Tuning a nanobody against an Acinetobacter DUF3060 protein

The nanobody in this study covered a face of neighbouring strands and adjoining loops on a DUF3060 domain-containing protein from an unclassified Acinetobacter. That surface mixed tyrosines and threonines with charged side chains. All structures and binding effects described here were computed, and none was measured.

Target sequence: MTHSQIIISSPDTVASYDCAGRSVNIPAPDSRITLKGSCPMITIAGPNTTVYVESVNKINIYGPNSKVYYQKSTHPSRQVSINAVGPGSAAYKR

Starting nanobody: QVQLVESGGGLAKPGGSLRLSCVATGTSFDIFLMGWYRQAPGKDRELVAEITFDGLITYADSVKGRFTISRDDAKNAVYLQMSDLKSEDTAVYYCNILAILRGRRPSDIDEYWGQGTRVTVSS

A model of the two together, with the target as the first chain:
Amino acid sequence: MTHSQIIISSPDTVASYDCAGRSVNIPAPDSRITLKGSCPMITIAGPNTTVYVESVNKINIYGPNSKVYYQKSTHPSRQVSINAVGPGSAAYKR
Amino acid sequence: QVQLVESGGGLAKPGGSLRLSCVATGTSFDIFLMGWYRQAPGKDRELVAEITFDGLITYADSVKGRFTISRDDAKNAVYLQMSDLKSEDTAVYYCNILAILRGRRPSDIDEYWGQGTRVTVSS
Repeated sequence: MTHSQIIISSPDTVASYDCAGRSVNIPAPDSRITLKGSCPMITIAGPNTTVYVESVNKINIYGPNSKVYYQKSTHPSRQVSINAVGPGSAAYKR
Repeated sequence: QVQLVESGGGLAKPGGSLRLSCVATGTSFDIFLMGWYRQAPGKDRELVAEITFDGLITYADSVKGRFTISRDDAKNAVYLQMSDLKSEDTAVYYCNILAILRGRRPSDIDEYWGQGTRVTVSS
């Protein structure tokens, strides 16, 4: 199952990943992540983490203060679904 | 804190070229994202190009193949090389930088805008 999902768990991660159609799970706190390519679903459990994503369909943010900046939808006829639950969490269209 | 100094705008003829520069100055910050927006009269501000801290580049469809964004990390500078200029490129161009001040959480993003530089393309 690791090949069908990207998991970023280490604190203080500063990195870039090519989703290549995989979903991304980010329990990592205090991180700066860039996600290129098609990333259908992003889930952020880690607090204080900022993510830039090129193409996404669904964004779930459970970590407090975590932020997502996204460019476009993976599905051109559908809006990106945003579920920003953590206090101070948000997603912003670029 | 961060201050932005923009330069390079002006008047060009169709098919011409201009190069915009933006230098971010200040102490103790890391850049997360930097790029260029533009606003034509009567229109909303739109993204032209942006580049992430580790080099992922995005262009608006309307400028792809004609404009090139680049950066100089030593100077904390971002550049927009505009080629094959068209009248629809006429706008005020704004440098935009998302930065994290050192000692702050990576989620503590501060957004900075330049004052704008006018680009006019006319025959």

Residues were numbered sequentially along each chain, without an antibody numbering scheme. Each round made one change to the parent, the best nanobody so far, and only an improvement replaced it.

The first round tried p.Asp30Glu in CDR1, and computed binding stayed about level. Aspartate had only grazed target Arg32, whereas the longer glutamate formed a salt bridge with it. The cost of shedding water may have offset that gain, and the parent was kept.

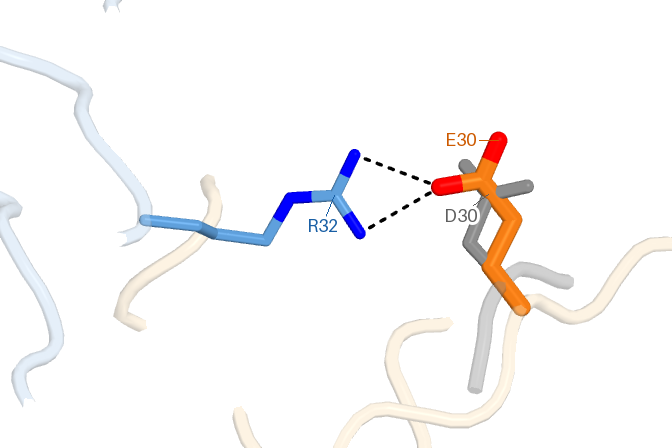
The p.Asp30Glu change near Arg32, with the old side chain gray, the new one orange and target residues blue. Each close-up shows one of several predicted models, with close polar atoms joined by dashes; only those that persist from model to model count as bonds in the text.

With p.Thr58Asn in CDR2, predicted affinity was higher. Threonine had hydrogen-bonded to target Tyr52 and touched Gln71. Asparagine kept both contacts and added a hydrogen bond to target Glu54, which plausibly outweighed binder Glu50 losing its bond to Gln71. This variant became the parent.

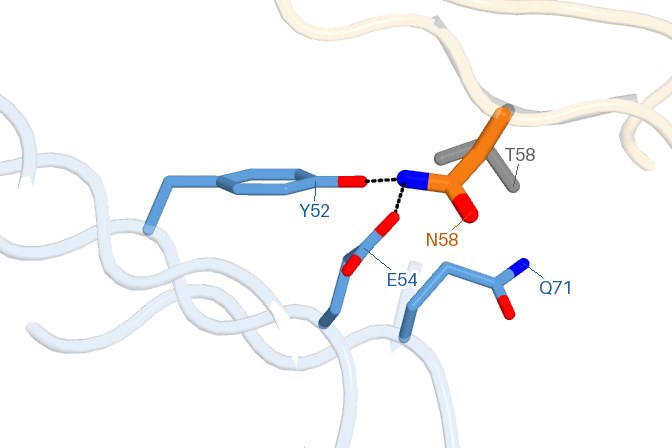
The p.Thr58Asn change with target Tyr52, Glu54 and Gln71.

Next came p.Leu98Ser in CDR3, and computed binding went down sharply. Leucine had rested against target Tyr69, but the serine variant could not be placed reliably. A small polar group was probably a poor partner for that ring.

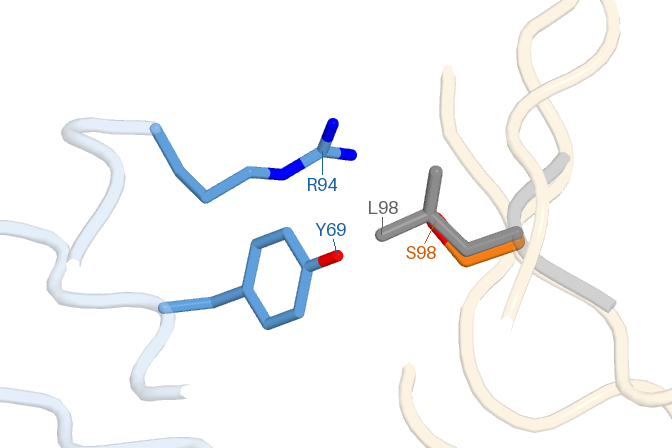
The p.Leu98Ser variant laid onto the parent's pose, with target Tyr69 and Arg94.

The change p.Asn58Asp was predicted to diminish binding greatly, leaving no trustworthy arrangement of the complex. Aspartate resembles asparagine in shape but cannot donate a side-chain hydrogen bond, and its charge would likely repel target Glu54.

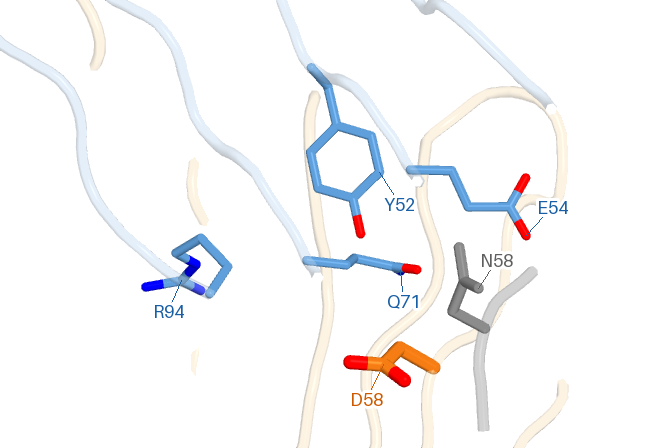
The p.Asn58Asp change with target Tyr52, Glu54, Gln71 and Arg94.

In CDR1, p.Leu33Ile gave lower predicted affinity. Leucine had touched both Tyr52 and Arg94 of the target, while isoleucine reached only Tyr52, and binder Asn58 lost its bond to that tyrosine. Branching closer to the backbone apparently fitted less well.

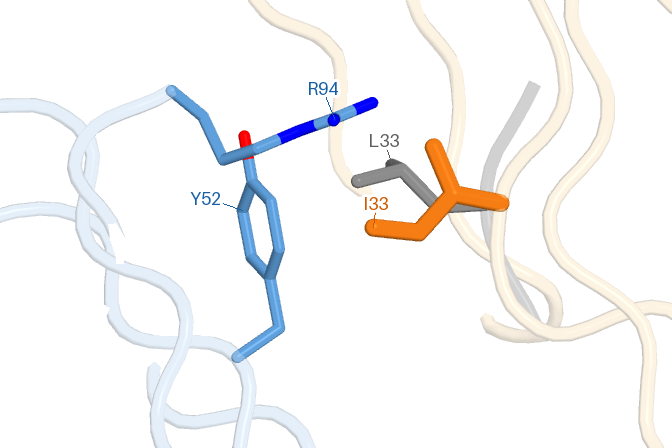
The p.Leu33Ile change with target Tyr52 and Arg94.

Computed binding went down with p.Ser107Tyr in CDR3. Serine had sat against target Asn48 and Asn65, bonding to the latter's backbone. Tyrosine traded these contacts for one with target Asp30, suggesting that the ring could not settle where serine had been.

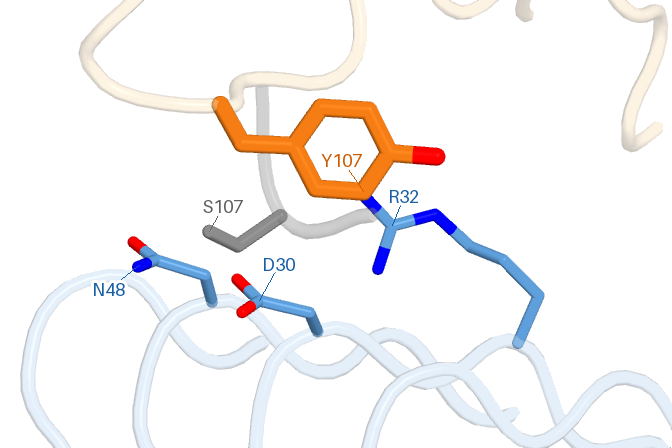
The p.Ser107Tyr change with target Asp30, Arg32 and Asn48, the parent laid onto the new pose.

Back in CDR2, p.Phe53Tyr made predicted affinity much lower. Phenylalanine had lain against target Val14 and Arg32. Tyrosine bonded to the backbone of target Ala15 but left Arg32, and binder Asp54 and Asn58 each lost a hydrogen bond. Accommodating the hydroxyl may have displaced the loop.

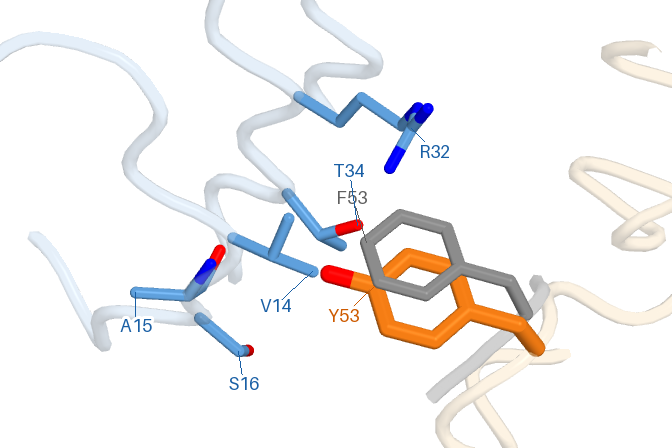
The p.Phe53Tyr change with target Val14, Ala15, Ser16, Arg32 and Thr34.

The neighbouring change p.Thr52Ala was predicted to boost binding. Threonine had touched target Thr34 and Tyr52, and alanine retained only Tyr52. However, binder Phe53 now reached Thr34 and binder Asp54 nestled against target Ser16. The smaller residue perhaps let CDR2 sit better, although Asn58 lost its bond to Tyr52. Ala52 was carried forward.

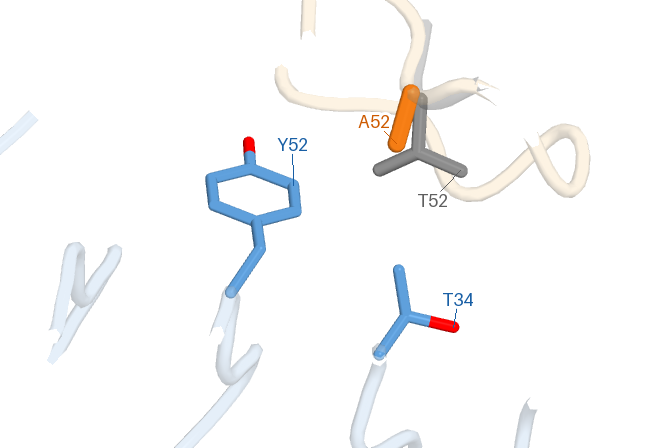
The p.Thr52Ala change with target Thr34 and Tyr52.

For p.Ser107Gly, computed binding went up. Glycine gave up serine's contacts with target Asn65, preserved a backbone-to-backbone hydrogen bond with Asn48 and bonded through its backbone to Lys67. Nearby, binder Arg105 exchanged a hydrogen bond to Asn48 for a salt bridge with target Asp30, and binder Asp108 bonded to Asn65. Glycine's flexibility may have allowed this rearrangement, and it joined the parent.

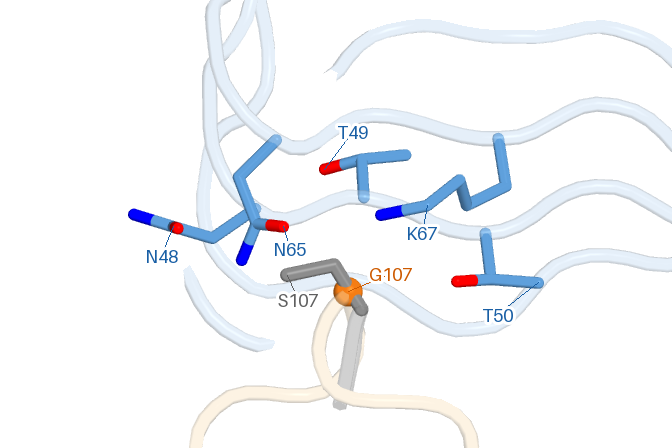
The p.Ser107Gly change with target Asn48, Thr49, Thr50, Asn65 and Lys67.

At the same position, p.Gly107Leu led to lower predicted affinity. The backbone bonds to target Asn48 and Lys67 gave way to bonds with Asp12 and Arg32, and binder Phe53 lost Arg32 and Ile33. The binder appeared to have shifted on the target.

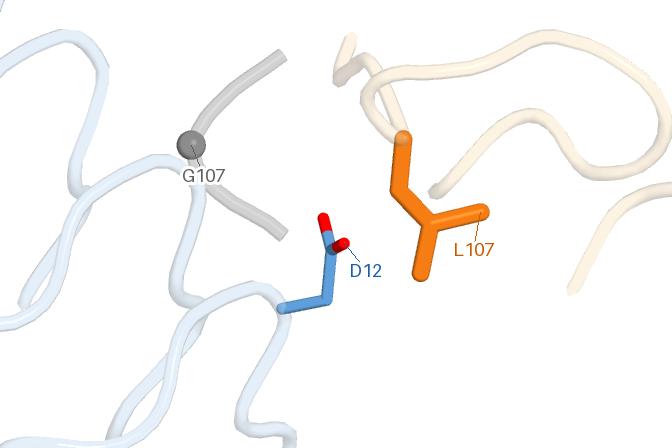
The p.Gly107Leu change with target Asp12, the parent laid onto the new pose.

The following round tried p.Gly107Ala, and computed binding went down steeply. Alanine touched target Asn48 but lacked glycine's backbone bonds, and the salt bridges from binder Arg105 to target Asp30 and binder Glu111 to target Arg94 disappeared. Glycine's backbone freedom probably mattered, though the contacts did not explain why alanine cost more than leucine.

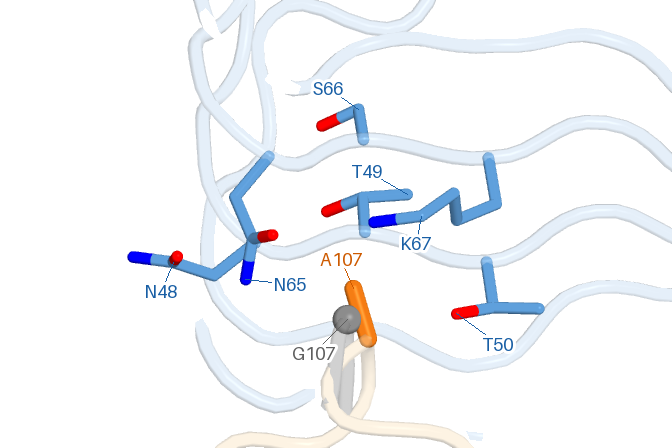
The p.Gly107Ala change with target Asn48, Thr49, Thr50, Asn65, Ser66 and Lys67.

In CDR2, p.Asp54Tyr was predicted to diminish binding strongly. Aspartate had hydrogen-bonded to target Ser16 and Thr34. Tyrosine instead lay along Val14, Ala15 and Ser16 and bonded to the Val14 backbone. A compact acceptor seemed to suit the serine and threonine hydroxyls better.

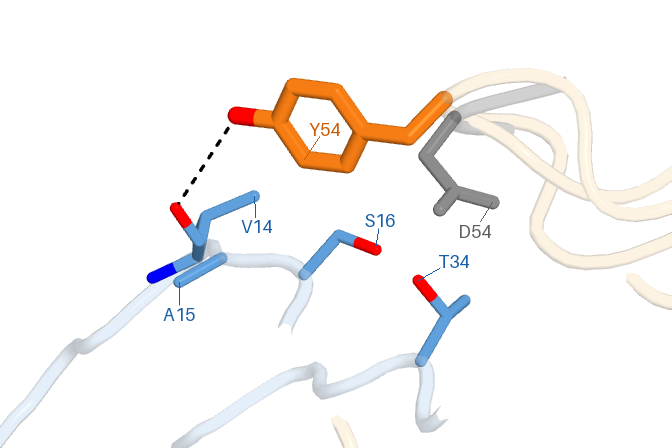
The p.Asp54Tyr change with target Val14, Ala15, Ser16 and Thr34.

Predicted affinity was lower with p.Leu98Met. Methionine touched target Tyr69 as leucine had, and binder Asp54 even gained a salt bridge with target Lys36. The contacts offered no clear reason for the decline.

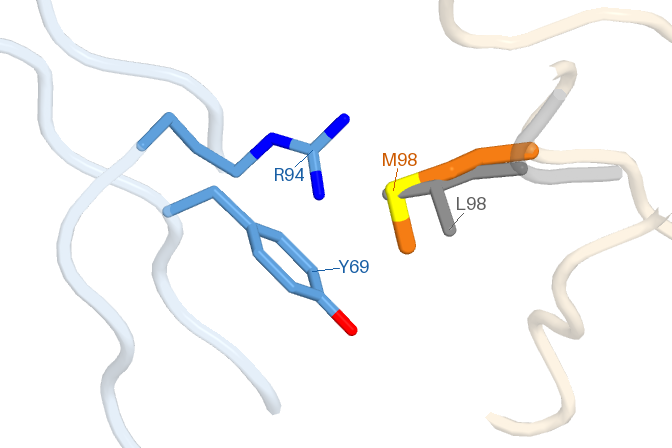
The p.Leu98Met change with target Tyr69 and Arg94.

After p.Asp108Tyr in CDR3, computed binding went down a long way. Aspartate's hydrogen bond to target Asn65 vanished, and tyrosine merely brushed Arg32. Binder Arg105 also lost target Asp30 and Asn48, so the aspartate may have helped position the loop.

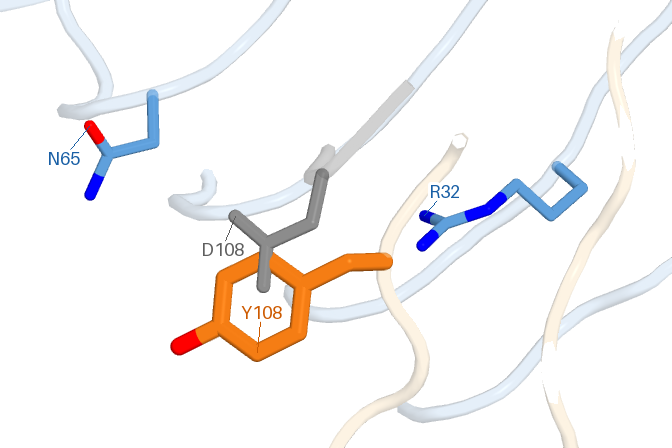
The p.Asp108Tyr change with target Arg32 and Asn65.

The change p.Asn96Ile, at the base of CDR3, left predicted affinity far lower. Asparagine had hydrogen-bonded to target Arg94, which isoleucine's hydrocarbon side chain cannot do, and the new residue made no lasting contact. Binder Phe32 and Phe53 lost contacts too, suggesting a wider disturbance.

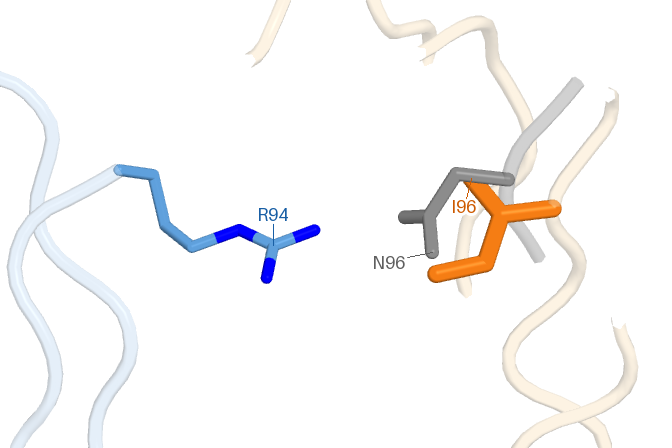
The p.Asn96Ile change with target Arg94.

Returning to CDR1, p.Leu33Phe was predicted to diminish binding severely. Leucine had fitted against target Tyr52 and Arg94, but with phenylalanine no dependable complex emerged. The rigid ring may have been too bulky there.

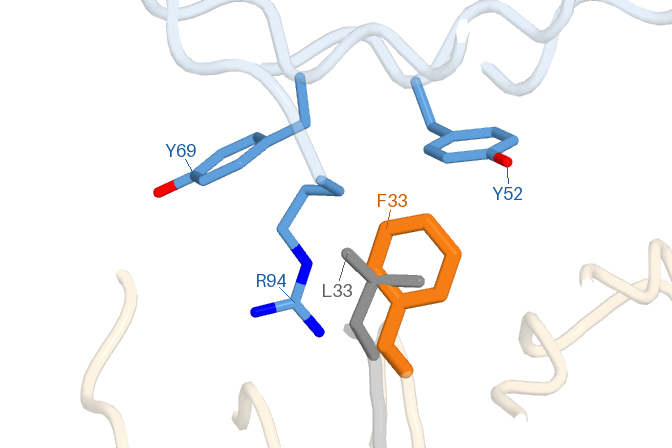
The p.Leu33Phe change with target Tyr52, Tyr69 and Arg94.

The best design overall carried p.Thr52Ala/p.Thr58Asn/p.Ser107Gly. Its predicted affinity was much higher than that of the starting nanobody, and its interface was modelled with confidence.

Final nanobody: QVQLVESGGGLAKPGGSLRLSCVATGTSFDIFLMGWYRQAPGKDRELVAEIAFDGLINYADSVKGRFTISRDDAKNAVYLQMSDLKSEDTAVYYCNILAILRGRRPGDIDEYWGQGTRVTVSS

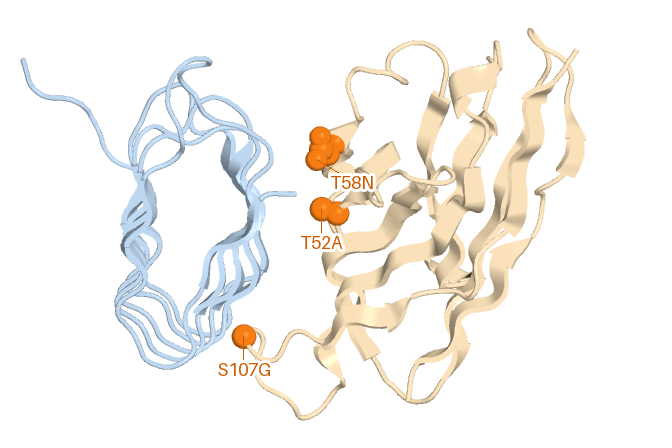
The final complex, with the target pale blue, the binder pale orange and side chains that differ from the start as orange spheres.

Against this target, the predictions favored closely fitting hydrophobic side chains on the strand face: binder Leu33 against target Tyr52 and Arg94, Leu98 against Tyr69, and Phe53 against Val14, Arg32, Ile33 and Thr34. Even similar replacements at these positions lowered computed binding. Binder Phe32, Glu50, Leu56, Pro106 and Ile109 also formed part of the interface but were never varied.

Around those contacts, the predictions favored compact polar residues: binder Asp54 for target Ser16 and Thr34, Asn96 for Arg94, and Asp108 for Asn65. Neutral asparagine was preferred at binder position 58, although it finally touched only target Gln71. Alanine at binder position 52 and glycine at 107 did best, apparently by letting their loops settle. The features to avoid were a negative charge at binder position 58, any of the tested side chains at 107, a hydroxyl on the ring at 53, and bulky or nonpolar replacements for the polar anchors.